The target is the C-terminal domain of rat glutathione S-transferase alpha-1: DMKERALIDMYTEGILDLTEMIMQLVICPPDQKEAKTALAKDRTKNRYLPAFEKVLKSHGQDYLVGNRLTRVDIHLLELLLYVEEFDASLLTSFPLLKAFKSRISSLPNVKKFLQPGSQRKLPV

The starting binder is a nanobody (VHH): EVQLVESGGGLVQPGRSLTLSCAASGFILSTNVLGWYRQAPGKQRELVAAIMFGVPLYADSVKGRFTISRDNAKNSIYLQMNSLRPEDTALYYCAAHGLTPRLEYWGQGTQVTVSS

Co-folded model of the target and the binder:
Amino acid sequence: DMKERALIDMYTEGILDLTEMIMQLVICPPDQKEAKTALAKDRTKNRYLPAFEKVLKSHGQDYLVGNRLTRVDIHLLELLLYVEEFDASLLTSFPLLKAFKSRISSLPNVKKFLQPGSQRKLPV
Amino acid sequence: EVQLVESGGGLVQPGRSLTLSCAASGFILSTNVLGWYRQAPGKQRELVAAIMFGVPLYADSVKGRFTISRDNAKNSIYLQMNSLRPEDTALYYCAAHGLTPRLEYWGQGTQVTVSS
Repeated sequence: DMKERALIDMYTEGILDLTEMIMQLVICPPDQKEAKTALAKDRTKNRYLPAFEKVLKSHGQDYLVGNRLTRVDIHLLELLLYVEEFDASLLTSFPLLKAFKSRISSLPNVKKFLQPGSQRKLPV
Repeated sequence: EVQLVESGGGLVQPGRSLTLSCAASGFILSTNVLGWYRQAPGKQRELVAAIMFGVPLYADSVKGRFTISRDNAKNSIYLQMNSLRPEDTALYYCAAHGLTPRLEYWGQGTQVTVSS
């Protein structure tokens, strides 16, 4: 429905904002990496992760929107996998996101989506 | 160990199109940022486009003309270059970037020349 689509779009924009910040960090010159890393960690821990933890807490469901798997769950999962690789301590304070990461990554269709060679067809 | 091999460069007339390919051998993590860079004679290497999780990022000079894409089945990334201009003439490099400098891999480059 239109309300769910609006939520999916809004959450996707938030995730893409952080993803772009990460991309700029990764491609930047070496002398800028320390400062950009600190900023990315700060924004992850204090802005983005708390917001999505709050979403999950607000409804208690297994997915971000509509109690069903949508593309925004895949976007968040990929971001959380990156955050875990980057600095797993950033997830310490977010038990719902940690559970979300494990739960969504374990779904058979998501496992297939994440495999090398996947066509990356996102759910609607 | 990862190796990146670019292909698809060549000589083309202004206004025409080329597709560059970058084939990777070895394991590329889904968390890696994959990118295309270029270096014109006498200039510094500059970012052209990058992609992570299907999210592209473009230099202002190529927005609307170039498209980066990734084919996970072929372990490859592509750069579709439309409406080519003489100032696009450069050696184009493919790169894979990890979280640390030690996880950075570069190809040898493929020459693109745009001239009448």

The site has a helical face and a neighboring loop. On the helices, target Ile22, Met23, Val26, Ile27, Tyr82 and Phe86 offer a largely hydrophobic surface, accompanied by the polar Glu20, His75, Glu78 and Glu85. The target loop from Gln115 to Leu122 offers backbone hydrogen-bonding groups and the positive charge of Arg120. Numbering is sequential along each chain, not an antibody scheme.

The starting nanobody sets Met52, Phe53, Val55 and Leu57 of CDR2 against the helices, helped by Thr31 and Val33 of CDR1 and His97 and Leu99 of CDR3. Its framework residue Asn72 reaches the target loop. All structures and effects on binding here are computed rather than measured, reflecting how a structure prediction model judges the interface.

## Candidate 1

With S30D+M52W+F53L+G54H, predicted affinity falls. The model cannot place this binder reliably, so only the old contacts can be read. Binder Met52 lies against target Ile22, Met23 and Tyr82, while binder Phe53 meets target Glu78 and Tyr82 and hydrogen bonds through its backbone to Arg120. Reshaping both may disturb the fit of CDR2, but no single substitution can be blamed. The starting design stays.

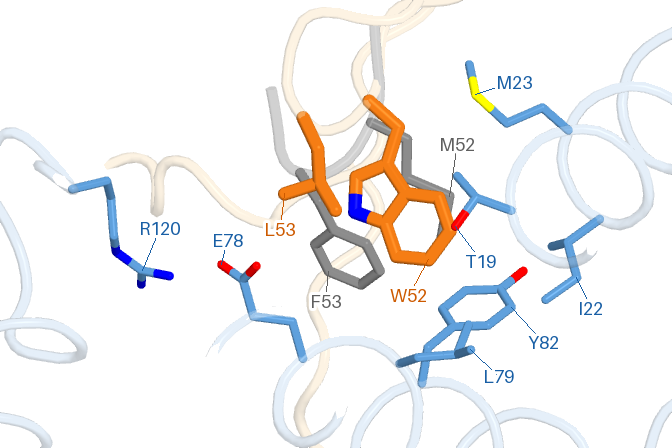
M52W+F53L, with old side chains in gray, new ones in orange and target residues, including Met23, Glu78 and Tyr82, in blue. These views use one predicted model apiece and draw its polar contacts as dashes; the description keeps to bonds found in a majority of the models.

## Candidate 2

M52W+G54H+H97F+G98P is computed to be roughly neutral. Binder Trp52 keeps methionine's partners and adds target Thr19, and binder His54 rests against target His75 and hydrogen bonds to it. In CDR3, Phe97 retains the contact with target Val26, while Pro98 has no lasting partner.

The binder also shifts, bringing CDR1 against target Phe113, Gly117 and Gln119 while binder Thr31 and Val33 lose their packing against target Tyr82 and Met23. Gains and losses may cancel, and nothing is carried forward.

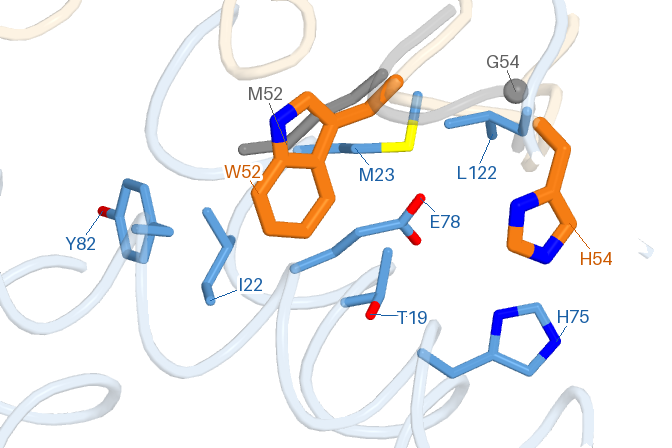
M52W+G54H with target Thr19, Met23, His75 and Tyr82.

## Candidate 3

F27M+M52W lowers predicted affinity. Binder position 27 only grazes target Pro116 with either side chain. Binder Trp52 gains target Thr19 and Leu79 but gives up Ile22. Elsewhere, binder Val33 loses target Met23, binder Leu99 loses target Glu85, and binder Arg70 comes close to the like-charged target Arg120. Accommodating the large indole may cost more than its new packing returns in this setting, so the starting design remains the best design so far.

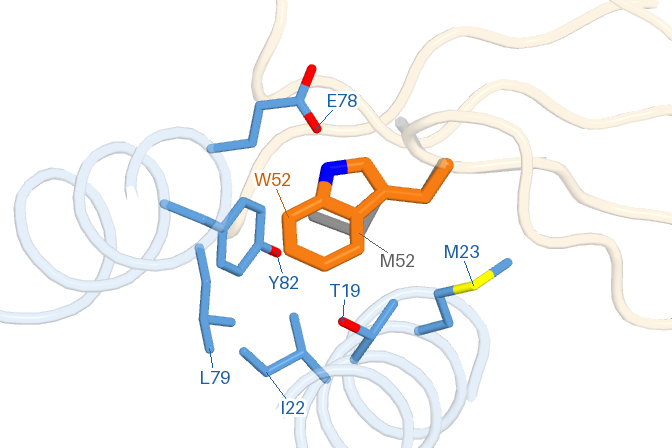
M52W among target Thr19, Ile22, Met23, Leu79 and Tyr82.

## Candidate 4

Predicted affinity is essentially unchanged by L29S+T31S+G54R+L57K. Binder position 29 has no steady target contact, and Ser31 does what threonine did at target Tyr82 and Glu85. Binder Arg54 forms a salt bridge with target Glu78, hydrogen bonds to His75 and touches Leu122, but also sits near the positive Arg120. Binder Lys57 trades target Met23 for Ile27 and a salt bridge with Glu20.

New salt bridges need not help, since charged groups must shed water to form them, and here repulsion and lost packing plausibly offset them too. The substitutions are dropped.

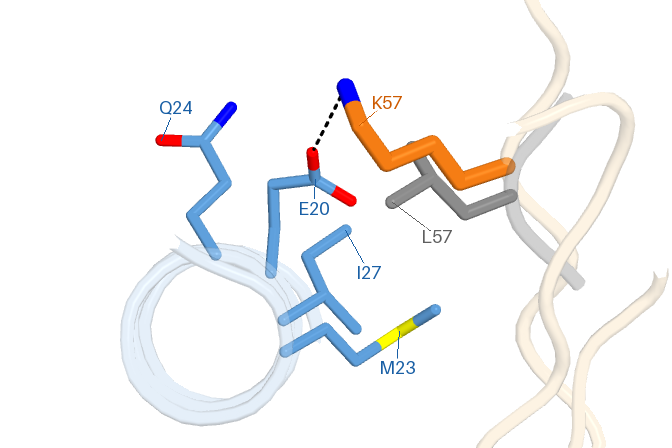
L57K beside target Glu20, Met23, Gln24 and Ile27.

## Candidate 5

L29S+M52W+L57K+G98S is computed to be strongly unfavorable. No reliable pose emerges, so there are no new contacts to explain it. In the starting design, binder Met52 and Leu57 both cover target Met23, whereas binder Leu29 and Gly98 make little or no contact. Adding bulk and charge together around that methionine is one possible cause. The starting design is kept.

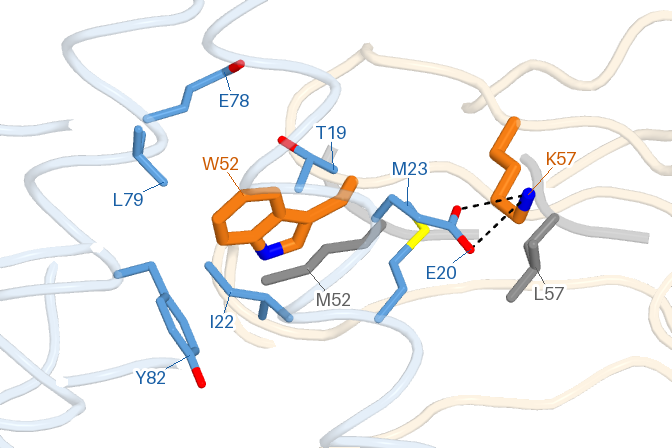
M52W+L57K with target Glu20, Ile22, Met23 and Tyr82.

## Candidate 6

For M52W+F53L+L57K+R102S, predicted affinity falls sharply. Again the binder's placement is too uncertain to interpret. Binder Arg102 has no steady partner beforehand, but the other substitutions rewrite much of the CDR2 surface facing target Met23, Glu78 and Tyr82, which makes them the likelier suspects. None is retained.

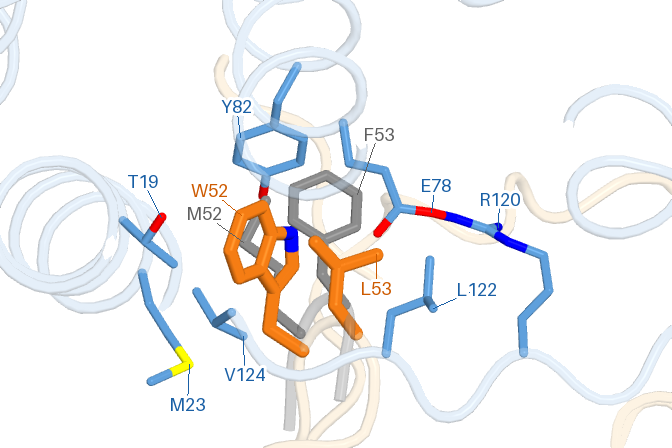
M52W+F53L near target Met23, Glu78, Tyr82 and Arg120.

## Candidate 7

With S30D+G54H+H97F+L99I, predicted affinity rises. Binder Asp30 forms a salt bridge with target Arg120, where serine had no steady contact. Binder His54 reaches what glycine could not, lying against target His75 and Leu122 and hydrogen bonding to Glu78. Unlike arginine, histidine can do this while uncharged, which may suit a spot near target Arg120.

In CDR3, Phe97 meets target Ile27 instead of Val26, and binder Ile99 keeps target Phe86 while exchanging Tyr82 and Glu85 for Leu25 and Val26. The credit belongs to the set, and all four substitutions enter the best design so far.

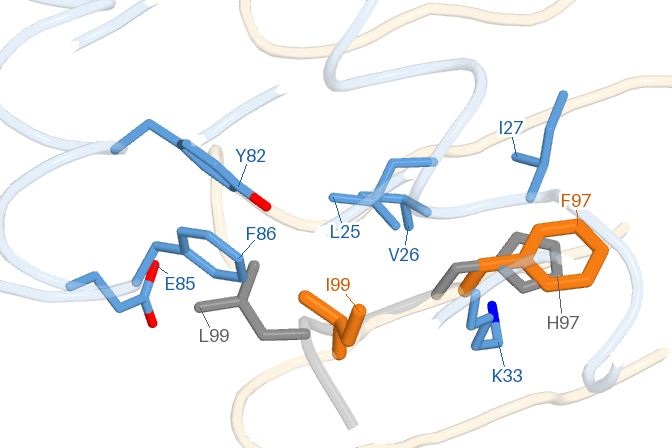
H97F+L99I with target Leu25, Val26, Ile27 and Phe86.

## Candidate 8

Adding L34V+M52W+F53L+G98P is computed to be favorable. Binder Trp52 holds target Ile22, Met23 and Tyr82 and extends to Thr19 and Leu79, while the smaller binder Leu53 preserves the contact with target Glu78. Binder Val34 and Pro98 have no steady target partners.

Binder Asp30 swaps its salt bridge for a hydrogen bond to the target Gly117 backbone, and framework Asp71 bonds to target Gln119, although binder Thr31 loses its hold on target Tyr82 and Glu85. M52W+F53L also appears in candidates 1 and 6, so its value seems to depend on the surrounding sequence. All four substitutions are carried forward.

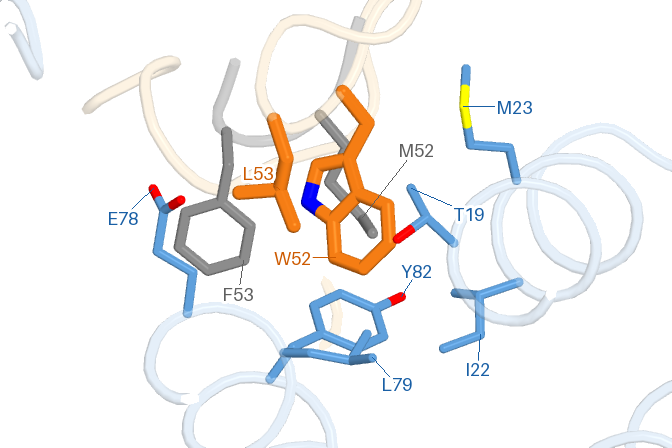
M52W+F53L against target Thr19, Ile22, Met23, Glu78, Leu79 and Tyr82.

## Candidate 9

T31S+P56V raises predicted affinity. The direct contacts do not explain this: binder Ser31 only brushes target Arg120, and binder position 56 has no steady partner before or after. Its neighbor Leu57, however, now settles against target Glu20, Met23 and Gln24. Removing proline's backbone constraint may let CDR2 seat better, though the two substitutions are not tested separately. Both join the best design so far.

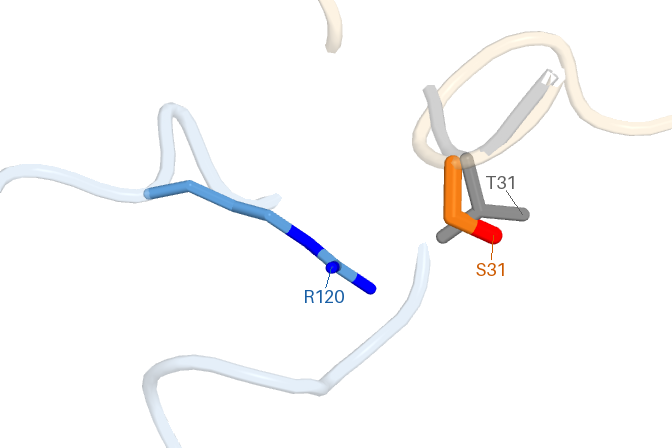
T31S beside target Arg120.

## Candidate 10

Predicted affinity falls steeply with D30S+H54G+L57K+I99V. Glycine at binder position 54 gives up the contacts with target His75, Glu78 and Leu122, and framework Asp71 and Asn72 lose hydrogen bonds to the target loop. Binder Ser30 bonds to target Arg120 instead of Gly117, binder Lys57 gains a salt bridge with target Glu20, and binder Val99 keeps isoleucine's current partners, target Tyr82, Glu85 and Phe86. Losing the histidine is a plausible contributor, but it is not isolated. Candidate 9 stays.

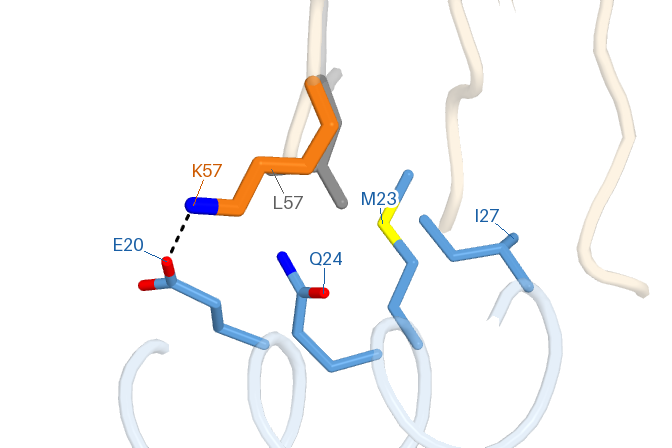
L57K facing target Glu20, Met23, Gln24 and Ile27.

## Candidate 11

D30N+W52Y+L57K+F97W is computed to be highly unfavorable, and the model finds no dependable pose. The substitutions shrink the binder ring covering target Thr19, Ile22, Met23 and Tyr82, enlarge the one at target Val26, and alter the charges facing target Gly117 and Glu20. Which matters most cannot be resolved, and candidate 9 is kept.

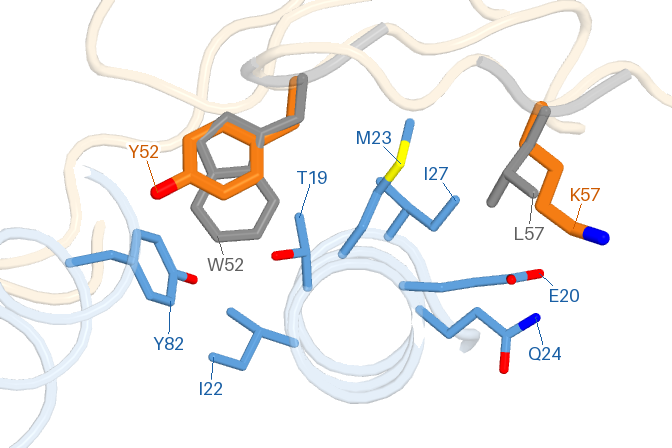
W52Y+L57K with target Thr19, Glu20, Met23 and Tyr82.

## Candidate 12

V33Y+A50M+W52Y+H54L brings a large fall in predicted affinity. With no trustworthy pose, any explanation is tentative. Binder Val33 sits against target Val26, and binder Ala50 skims target Met23 and Ile27, so larger side chains could crowd that helix. Binder Tyr52 offers less surface than tryptophan, and Leu54 cannot supply histidine's hydrogen bond to target Glu78. The set is discarded.

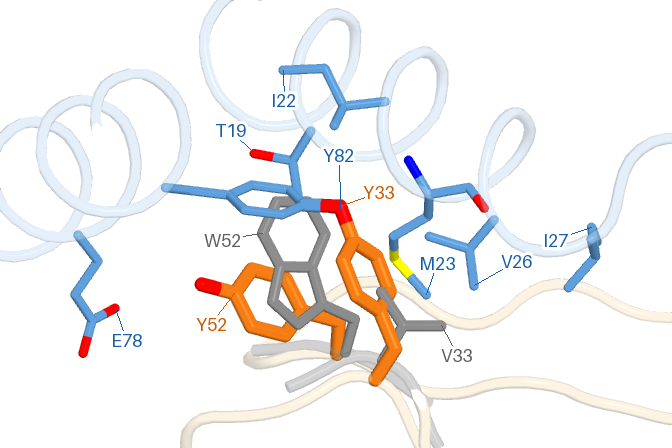
V33Y+W52Y with target Ile22, Met23, Val26, Ile27 and Tyr82.

## Candidate 13

W52M+H54E+L57Q+R102I is computed to be markedly unfavorable. Binder Met52 lacks tryptophan's contact with target Tyr82. Binder Glu54 leaves the His75 and Glu78 region of the target, perhaps repelled by the acid, and merely grazes Leu16. Binder Gln57 hydrogen bonds to target Gln24 and touches Ile27 but leaves Met23, while binder Ile102 meets target Glu85 and loses arginine's bond to the Phe86 backbone. The whole binder shifts, losing hydrogen bonds to target Gly117 and Gln119. Candidate 9 remains the best design so far.

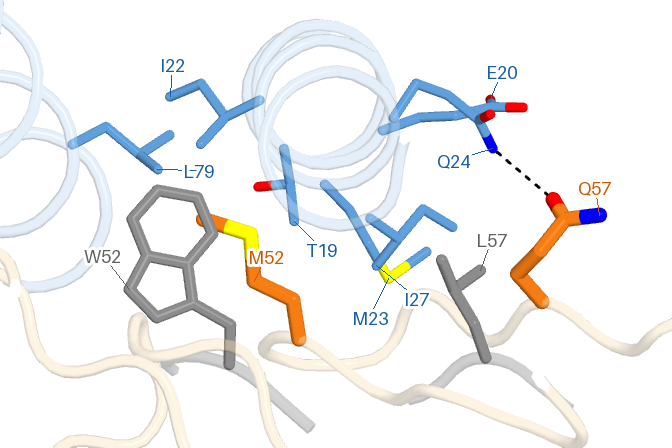
W52M+L57Q among target Thr19, Ile22, Met23, Gln24 and Ile27.

## Candidate 14

With D30S+L57K, predicted affinity falls. Binder Ser30 lacks aspartate's hydrogen bond to target Gly117. Binder Lys57 lies against target Gln24 and Ile27, leaving Glu20 and Met23 and forming no salt bridge. Framework Leu47 also loses target Ile27. These losses appear to outweigh new contacts with target Pro116 and Gln119, and neither substitution is kept.

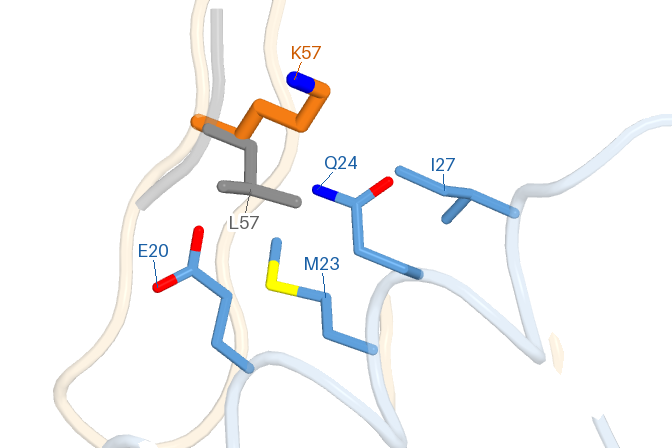
L57K alongside target Glu20, Met23, Gln24 and Ile27.

## Candidate 15

D30S+L57K+I99L+R102K leaves predicted affinity about level. Binder Ser30 again loses the bond to target Gly117, and binder Lys57 rests only on target Ile27. Binder Leu99 keeps target Tyr82, Glu85 and Phe86, while binder Lys102 scarcely reaches target Phe86, which arginine held. Comparison with candidate 14 suggests that I99L+R102K compensates for the other pair, but the contacts do not show how. The best design so far is unchanged.

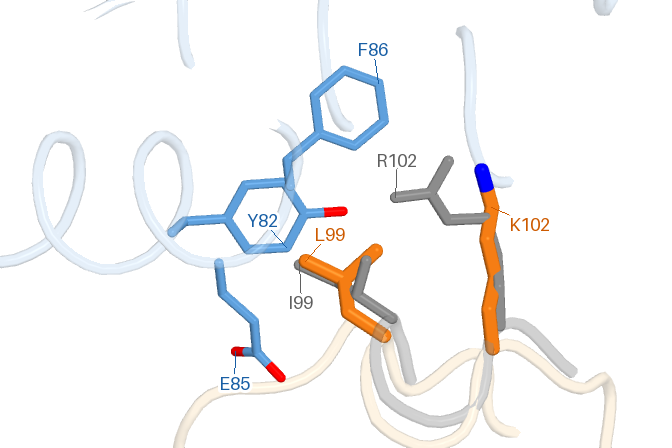
I99L+R102K beside target Tyr82, Glu85 and Phe86.

## The resulting design

The overall best is candidate 9: EVQLVESGGGLVQPGRSLTLSCAASGFILDSNVVGWYRQAPGKQRELVAAIWLHVVLYADSVKGRFTISRDNAKNSIYLQMNSLRPEDTALYYCAAFPITPRLEYWGQGTQVTVSS

It carries S30D+T31S+L34V+M52W+F53L+G54H+P56V+H97F+G98P+L99I. Its interface is modelled with confidence, and its predicted affinity is far above that of the starting design.

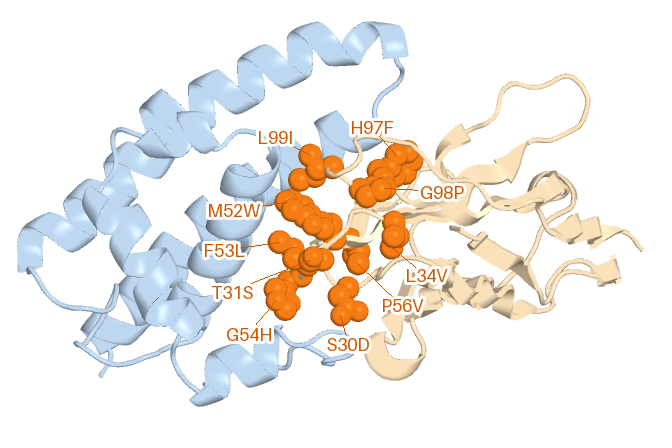
The whole final complex, with the target in pale blue, the binder in pale orange and side chains that differ from the start as orange spheres.

The predictions favor hydrophobic cover over the target helices. Binder Trp52, Val55 and Leu57 surround target Met23, with the tryptophan also reaching Tyr82, although it accompanies a gain only alongside other changes. Binder Val33, Phe97 and Leu47 cover target Val26 and Ile27, and isoleucine or leucine at binder position 99 suits target Tyr82 and Phe86.

Around that core, they favor well-placed hydrogen bonds: binder His54 to target Glu78, binder Asp30 and framework residues 71 to 73 to the target loop, and binder Thr100 and Arg102 to target Glu85 and Phe86.

What to avoid is inferred from combined substitutions. Every candidate that replaces an established binder Trp52 or His54 has much lower predicted affinity, as does the one that adds bulk at binder positions 33 and 50. Lysine at binder position 57 is sometimes tolerated but never part of an improvement, even when it pairs with target Glu20, so the predictions favor keeping leucine there against target Met23.